Client: My target is a bacterial SseB protein N-terminal domain-containing protein: MGFFSKIFKGPEVDRKKSDANAKKMRALFDQAVENGAGYRLIFGYTEDVSRFNYGFVHGSKTQIGNLLVGWKEEPQTIVVVPTVPDLSACGEPVYYRRAEILKAYRNKYPTDAFVIYPDKKGYIAINASDWIDEESLYVYVSQEEELAAFTDFFMNRFATK

The starting design is an 88-residue minibinder: MKFKGYLTDEEAVELALKIAERNDEKNKERAELIKQGKIKNNRPVFPGIQAIIFIFYPEEGKDTQKEVEVTVDIVNGKVTIKKKEIKQ

Folding the sequences together gives this model.
Amino acid sequence: MGFFSKIFKGPEVDRKKSDANAKKMRALFDQAVENGAGYRLIFGYTEDVSRFNYGFVHGSKTQIGNLLVGWKEEPQTIVVVPTVPDLSACGEPVYYRRAEILKAYRNKYPTDAFVIYPDKKGYIAINASDWIDEESLYVYVSQEEELAAFTDFFMNRFATK
Amino acid sequence: MKFKGYLTDEEAVELALKIAERNDEKNKERAELIKQGKIKNNRPVFPGIQAIIFIFYPEEGKDTQKEVEVTVDIVNGKVTIKKKEIKQ
């Protein structure tokens, strides 16, 4: 028996933290959304970059918005519930119904985002990934399977052609 | 600010917090307009002041050639400062 090296398999998900947050996400979504149990759910986020000028000082700011992203297949609906990284609060849900939106499509490159134009006045670009180890900015949750399911729904049932 | 293009750490934090608070005011105004039915609820209004990453650009030609990154997370009461020097 030689010297043992510790085997690394890349970053490990903190399952307790992820599972606890997944439960909080479901509870918060169901509280905010009528018949929320009928929706499947992922964590998503927005990253809004803008410039600012404040007197002689120039810069840019990136505002990160945490979202609970719910969907159901009939009627084809995506609901976003704004929240915070520790899931201590939420805002009012926003409903995007396939029958009512102007257009929706996925930007896969250079950034992977699900884009929804509810009308001509603006849009939302939803970013989603598996877990992100930056708890001050993002909800920490592992969601590989649900993200794949959302992606399939978005591409096949929600996106406009 | 006493002079152009240079911020101390404290000044960068103070400015970042001021901009974040103004942003929160705009969010509350938008939420009120939605409540009054004056605009549509077609994009989320986030609760409280969200995490905002600020990058302050140095004024060109000044000895303040540093980017100052300030992260403001008022929900958790956390402010983080990172500094980057811009190479000429």
């Amino acid at each position: 028996m030689g010297f043992f090296s510790k085997i690394f398999k890349g970053p490990e998900v903190d399952r307790k933290k992820s599972d606890a947050n997944a439960k909080k996400m479901r509870a918060l979504f169901d509280q905010a959304v009528e018949n929320g149990a009928g929706y499947r759910l992922i964590f998503g986020y927005t990253e809004d970059v803008s410039r600012f000028n404040y007197g002689f000082v120039h810069g840019s700011k990136t505002q990160i918005g945490n979202l609970l992203v719910g969907w159901k297949e009939e009627p084809q609906t995506i609901v976003v519930v704004p929240t915070v990284p520790d899931l201590s609060a939420c805002g009012e849900p926003v409903y995007y119904r396939r029958a009512e939106i102007l257009k929706a499509y996925r930007n896969k490159y250079p950034t992977d985002a699900f884009v929804i134009y509810p009308d001509k006045k603006g849009y939302i670009a939803i970013n989603a990934s598996d877990w992100i180890d930056e708890e001050s900015l993002y909800v920490y949750v592992s969601q590989e399977e649900e993200l794949a399911a959302f992606t399939d729904f978005f591409m096949n049932r929600f996106a406009t052609k | 600010m006493k002079f152009k293009g240079y911020l101390t750490d404290e000044e960068a934090v103070e400015l970042a917090l001021k901009i974040a608070e103004r942003n929160d005011e705009k969010n509350k105004e938008r939420a009120e307009l939605i409540k009054q039915g004056k605009i549509k609820n077609n994009r989320p209004v986030f609760p409280g002041i969200q995490a905002i990453i600020f990058i302050f650009y140095p004024e060109e030609g000044k000895d303040t050639q540093k980017e100052v990154e300030v992260t403001v997370d008022i929900v958790n009461g956390k402010v983080t400062i990172k500094k980057k020097e811009i190479k000429q």

How does it sit?

Consultant: All structures and binding effects here come from computation, not measurement. The binder's first strand pairs with a target strand, with Ala51, Ile53, Ile55 and Tyr57 making backbone hydrogen bonds to target Ile64, Thr62, Ser60 and His58. In the preceding loop, Pro44 nestles among target Leu67, Val80, Pro82, Val94 and Ile124. The first helix rests against target Phe52, Tyr54 and Val57.

Client: Each trial is compared with the incumbent, the best design so far. What does p.Val75Ile do?

Consultant: The calculation has no preference, so the start stays. In the binder's second strand, valine touches target Val84, while isoleucine finds no lasting partner.

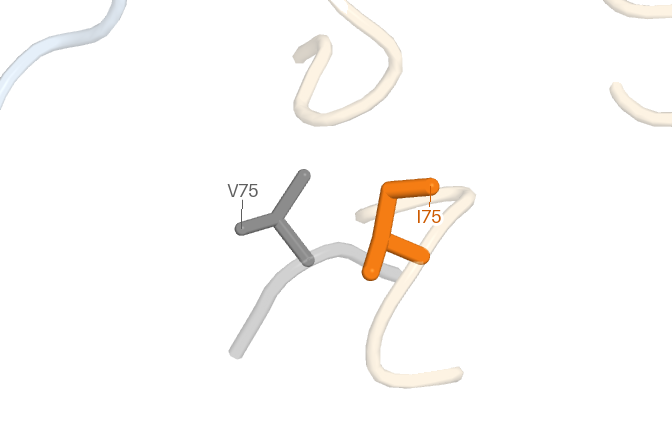
Close-up of p.Val75Ile, with the old side chain gray and the new orange; target residues, elsewhere blue, are too distant to draw. Only one of the repeated predictions is pictured each time, with dashes for its possible hydrogen bonds; some don't hold up in repeat predictions, and the text doesn't count them.

Client: And p.Asn23Glu + p.Arg43Asn + p.Val75Ile?

Consultant: This set is favored and becomes the incumbent. Helix position 23 trades a hydrogen bond with target Gln63 for a salt bridge to Lys61. Loop position 43 goes from resting against target Tyr123 to bonding with its backbone. The charge pairing may help, but its share is not isolated.

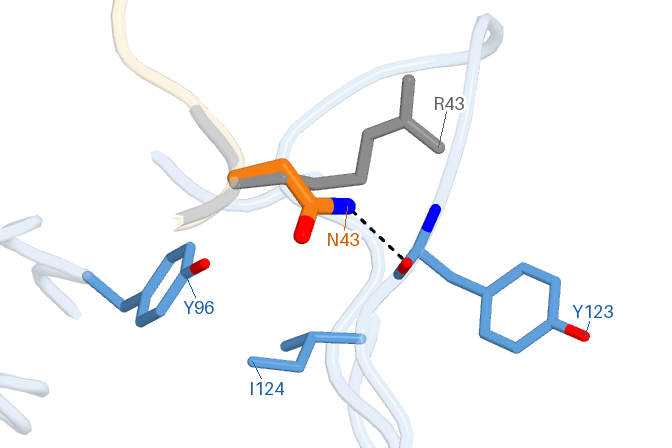
The p.Arg43Asn site with target Tyr96, Tyr123 and Ile124.

Client: What about p.Asp73Glu?

Consultant: The calculation favors it, so it carries forward. Neither acid holds a steady target contact from the second strand. Binder Gln50 gains a hydrogen bond to target Asn66, so the effect may be indirect.

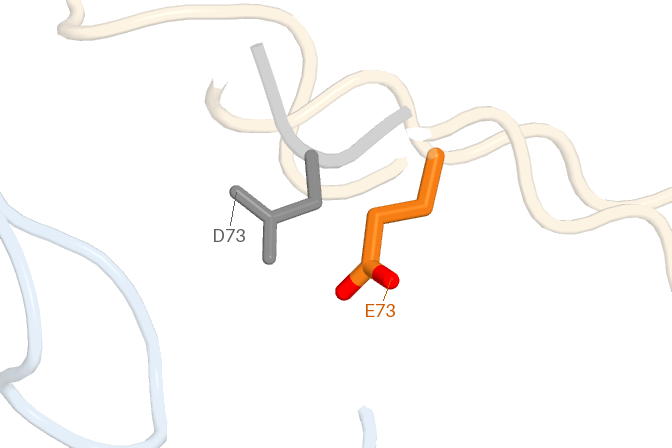
The p.Asp73Glu site, with no target residue near enough to draw.

Client: How does p.Asn41Tyr fare?

Consultant: It is strongly disfavored. The loop asparagine bonds to the backbone of target Pro93, whereas tyrosine only grazes Pro118 and Asp119. Binder Asn42 also loses its bond to Asp119, and Pro44 loses target Pro82 and Val94. The short amide probably pins the loop in place.

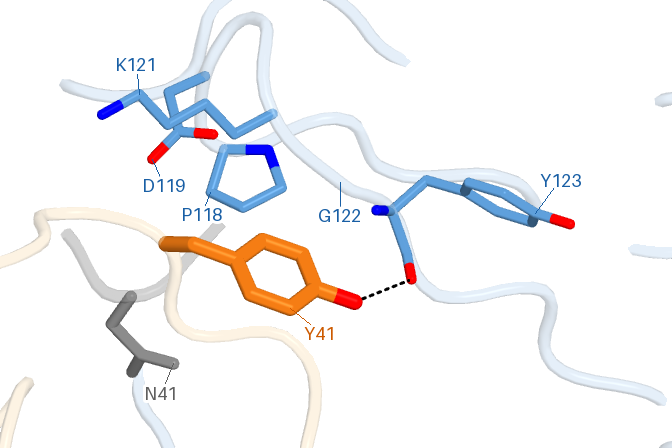
The p.Asn41Tyr site with target Pro118, Asp119 and Tyr123.

Client: And p.Asn41Ile + p.Ala51Ser + p.Ile53Val?

Consultant: The calculation disfavors them. Isoleucine's side chain cannot hydrogen-bond to target Pro93, the binder shifts, and its Asn42 lets go of target Tyr96 and Asp119. Both strand replacements keep their backbone pairing, which suggests the trouble lies in the loop.

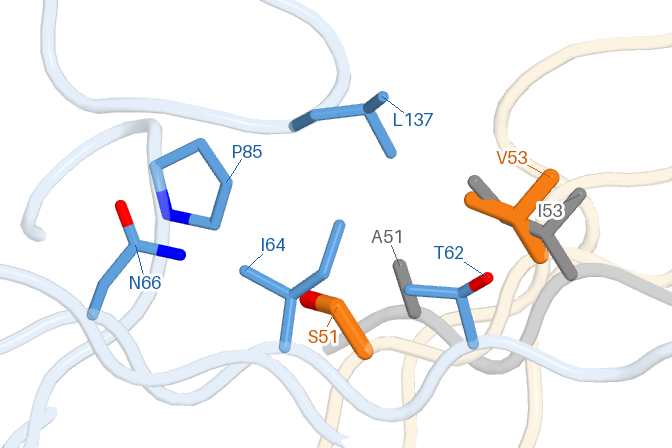
The p.Ala51Ser + p.Ile53Val sites with target Thr62, Ile64 and Leu137.

Client: What comes of p.Glu59Tyr?

Consultant: It ranks about level, and the incumbent stays. Either loop side chain merely brushes target Phe56. Binder Asn27 gains a hydrogen bond to target Gln63 without evident benefit.

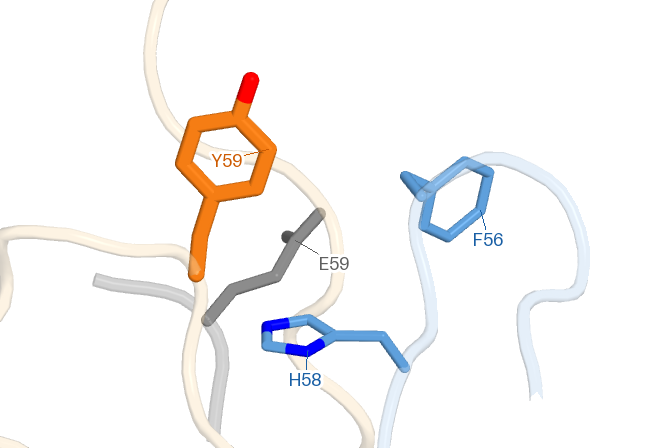
The p.Glu59Tyr site with target Phe56 and His58.

Client: How about p.Asn43Arg + p.Gln50Ser?

Consultant: Favored by the calculation, this pair joins the incumbent. The restored arginine lies against target Tyr123, which asparagine was by now only skimming. Ser50 keeps a hydrogen bond to target Asn66 and contact with Pro85, giving up glutamine's reach to Ile64, Gly65 and Val84. Binder Ile75 now meets Val84. Either replacement could be responsible.

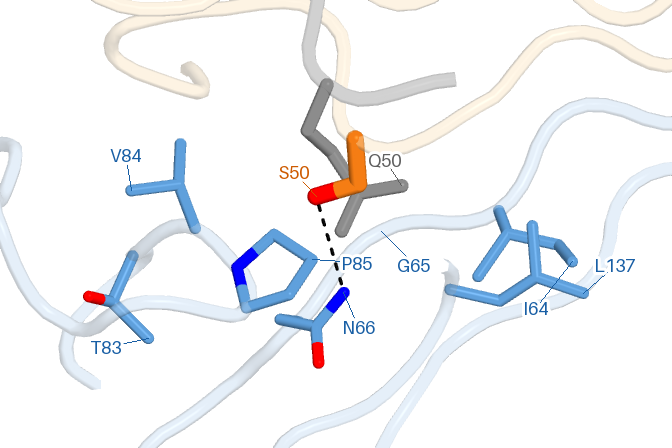
The p.Gln50Ser site with target Asn66, Val84 and Pro85.

Client: And p.Glu23Leu + p.Ala51Ile?

Consultant: The result is roughly a tie, so neither is kept. Leu23 leans on target Lys61, where glutamate now only grazes Gln63, and Ile51 adds contact with target Pro85. Binder Ser50 loses both Asn66 and Pro85, perhaps cancelling those gains.

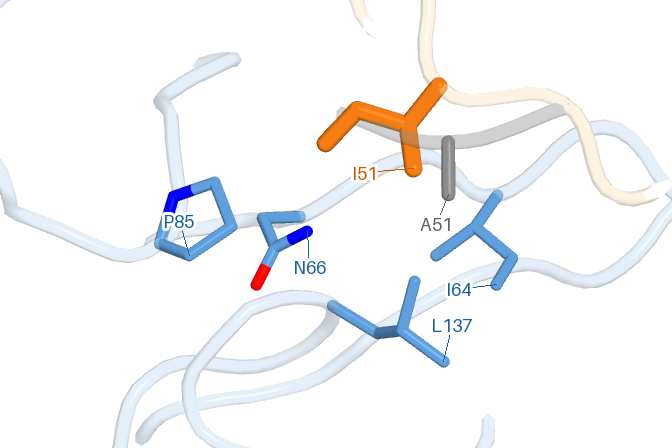
The p.Ala51Ile site with target Ile64, Asn66 and Pro85.

Client: What of p.Asn42Ile + p.Ser50Trp + p.Ile53Ser?

Consultant: The calculation strongly disfavors this trial. It yields no reliable placement, so the new contacts are unknown. Removing the side chains that bond to target Asp119 and Asn66 plausibly hurts, as might tryptophan's bulk.

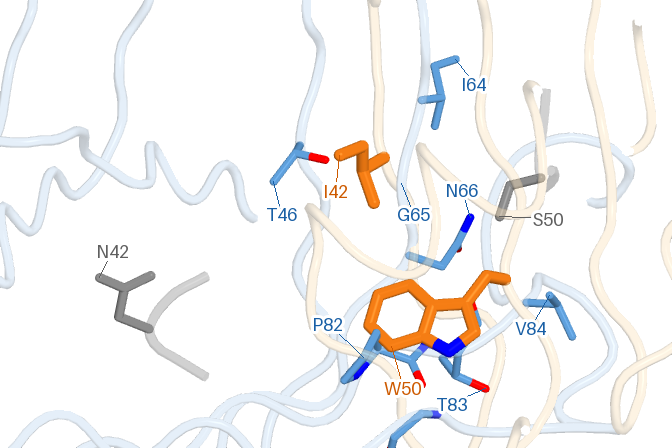
The p.Asn42Ile + p.Ser50Trp sites overlaid on the earlier pose, with target Asn66, Pro82 and Val84.

Client: And p.Asn41Leu + p.Gly48Leu + p.Tyr57Thr?

Consultant: That combination is disfavored. Leu41 swaps the bond to target Pro93 for contact with Val94, and Leu48 reaches target Val84 and Pro85. Thr57 touches target Val57 but loses tyrosine's pairing with His58 and bond to Ser60. The added nonpolar contact apparently cannot compensate.

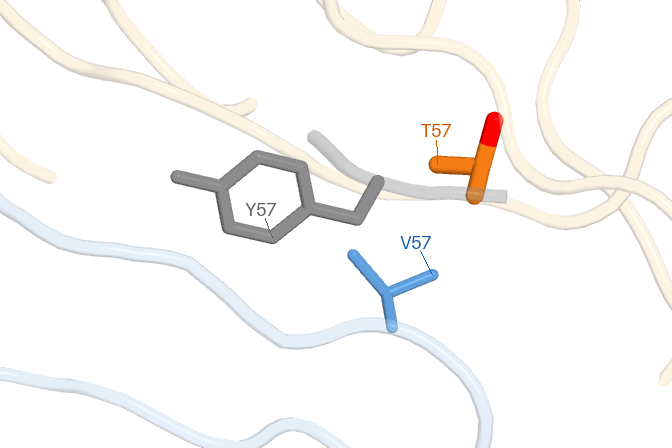
The p.Tyr57Thr site with target Val57.

Client: What about p.Met1Gln + p.Ile19Thr + p.Asn41Gln?

Consultant: The calculation disfavors it. Binder positions 1 and 19 have little or no target contact before or after. Gln41 meets target Val94 instead of bonding to Pro93, and binder Pro47 leaves target Pro82, Thr83 and Ala89. Glutamine keeps the amide, so length may matter too.

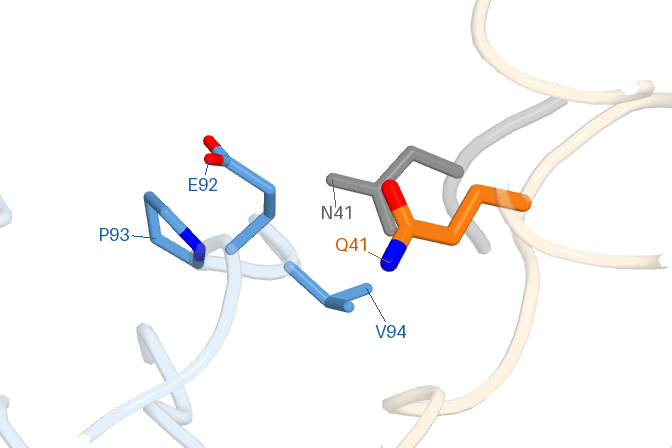
The p.Asn41Gln site with target Glu92, Pro93 and Val94.

Client: How does p.Pro44Met + p.Pro58Tyr do?

Consultant: It is heavily disfavored. Met44 abandons proline's hydrophobic pocket and just skims target Thr46, while binder Asn41 and Asn42 lose their bonds to target Pro93 and Tyr96. Position 58 exchanges a backbone bond to target His58 for contact with Val57.

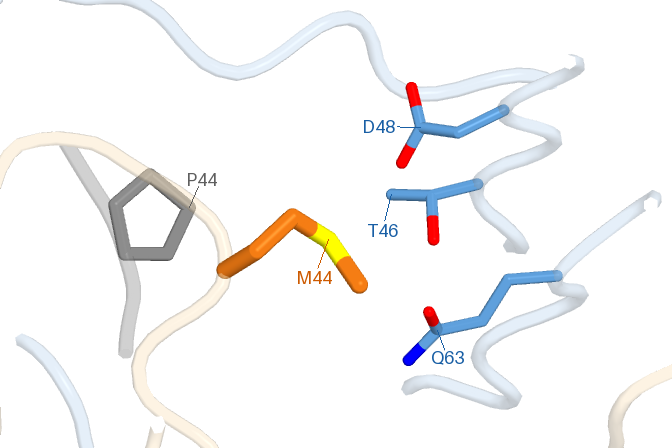
The p.Pro44Met site with target Thr46, Asp48 and Gln63.

Client: And p.Met1Val + p.Leu7Tyr + p.Pro44Ala?

Consultant: The calculation disfavors these by a wide margin. Position 1 still has no steady contact, and position 7 still touches target Val57. Ala44 loses the pocket, only grazing target Tyr96 and Tyr123, and the binder shifts. Alanine may lack both the surface and the rigidity of proline's ring.

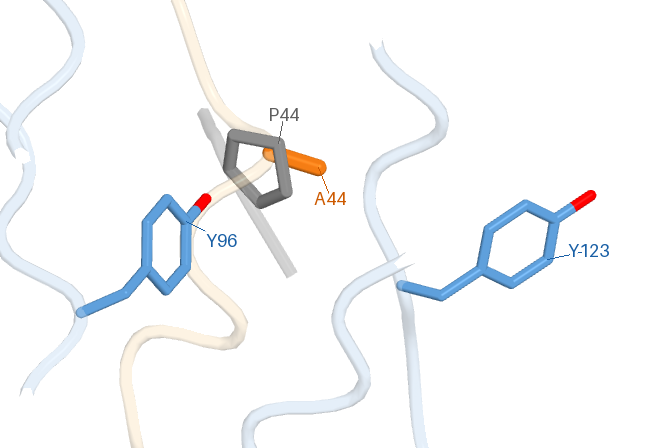
The p.Pro44Ala site with target Tyr96 and Tyr123.

Client: What happens with p.Arg43Val + p.Phe46Asp + p.Ile55Thr?

Consultant: They are disfavored. The loop's Phe46 covers target Gly65, Asn66, Leu67 and Pro82, whereas aspartate hardly reaches the target, and its charge probably suits that patch poorly. Position 43 moves from target Tyr123 to Gly122 and may share the blame. Thr55 keeps its backbone pairing.

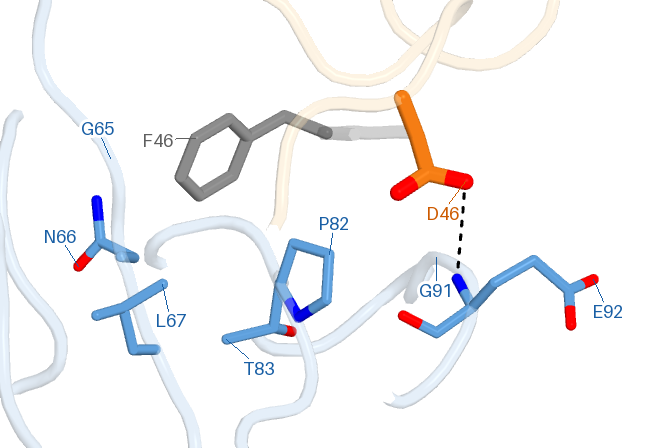
The p.Phe46Asp site with target Gly65, Asn66, Leu67 and Pro82.

Client: And p.Ile55Met + p.Lys82Asn?

Consultant: The calculation is indifferent, and the incumbent stands. Met55 retains the backbone bond to target Ser60. In the third strand, position 82 loses its bond to target Ser136 at no apparent net cost.

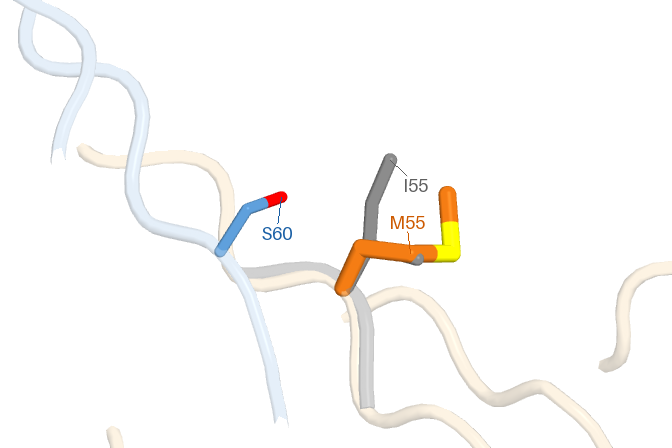
The p.Ile55Met site with target Ser60.

Client: How about p.Pro44Leu + p.Ala51His + p.Glu59Tyr?

Consultant: This trial is disfavored. Leucine keeps most of the pocket but misses target Pro82. His51 adds contacts with target Pro85, Ser136 and Leu137, and Tyr59 settles against target Phe56. However, binder Arg43 loses target Tyr123, and Phe46 and Ser50 lose target Asn66, suggesting a less well seated loop.

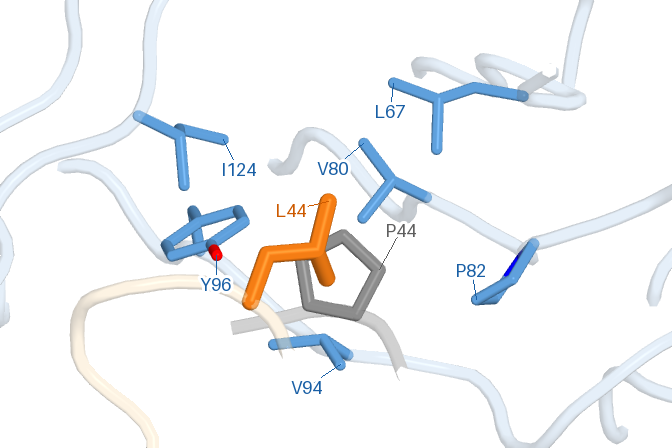
The p.Pro44Leu site with target Leu67, Val80, Pro82, Val94 and Ile124.

Client: What does p.Pro44Met do alone?

Consultant: The calculation strongly disfavors it. Of the target pocket, methionine retains only Ile124, and binder Asn42 and Ser50 lose their bonds to target Tyr96 and Asn66. Hydrophobicity alone seems insufficient: proline probably shapes the loop as well as filling the pocket.

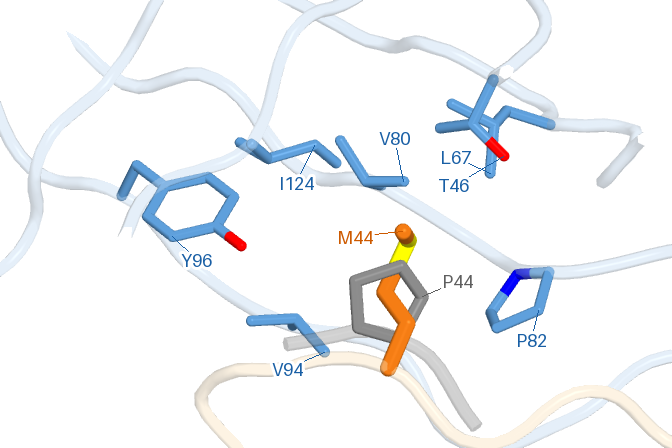
The p.Pro44Met site with target Leu67, Val80, Tyr96 and Ile124.

Client: Which design ranks highest overall?

Consultant: The one carrying p.Asn23Glu + p.Gln50Ser + p.Asp73Glu + p.Val75Ile, with Arg43 restored. It is strongly favored over the start, and its interface is predicted with confidence.

Its sequence is: MKFKGYLTDEEAVELALKIAEREDEKNKERAELIKQGKIKNNRPVFPGISAIIFIFYPEEGKDTQKEVEVTVEIINGKVTIKKKEIKQ

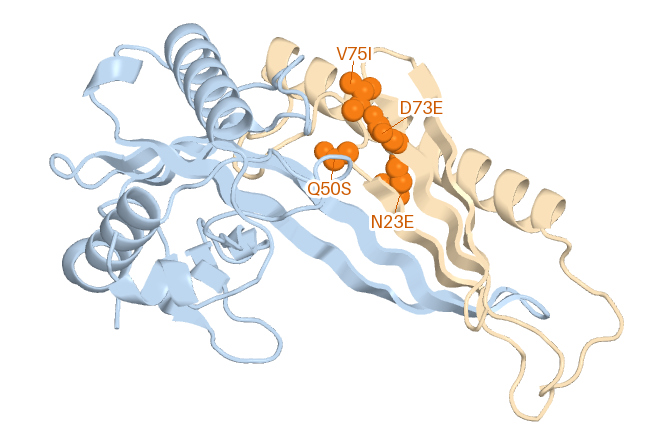
The whole final complex, target pale blue and binder pale orange, with side chains that differ from the start as orange spheres.

Client: So what does this target want from a binder?

Consultant: The predictions favor a paired strand beside a closely fitted loop. The clearest preferences are Asn41, a short amide for the backbone of target Pro93, and Pro44, a compact ring for the hydrophobic pocket. Combined replacements suggest keeping Asn42 for target Asp119, Arg43 against target Tyr123, a small polar Ser50 for target Asn66, and aromatics at 46 and 57. Glu73 is favored without a direct contact to explain it.

Strand positions 51, 53 and 55 pair through their backbones and appear more tolerant. Avoid replacing Asn41 or Pro44, putting charge at 46, or adding bulk at the expense of the loop's hydrogen bonds.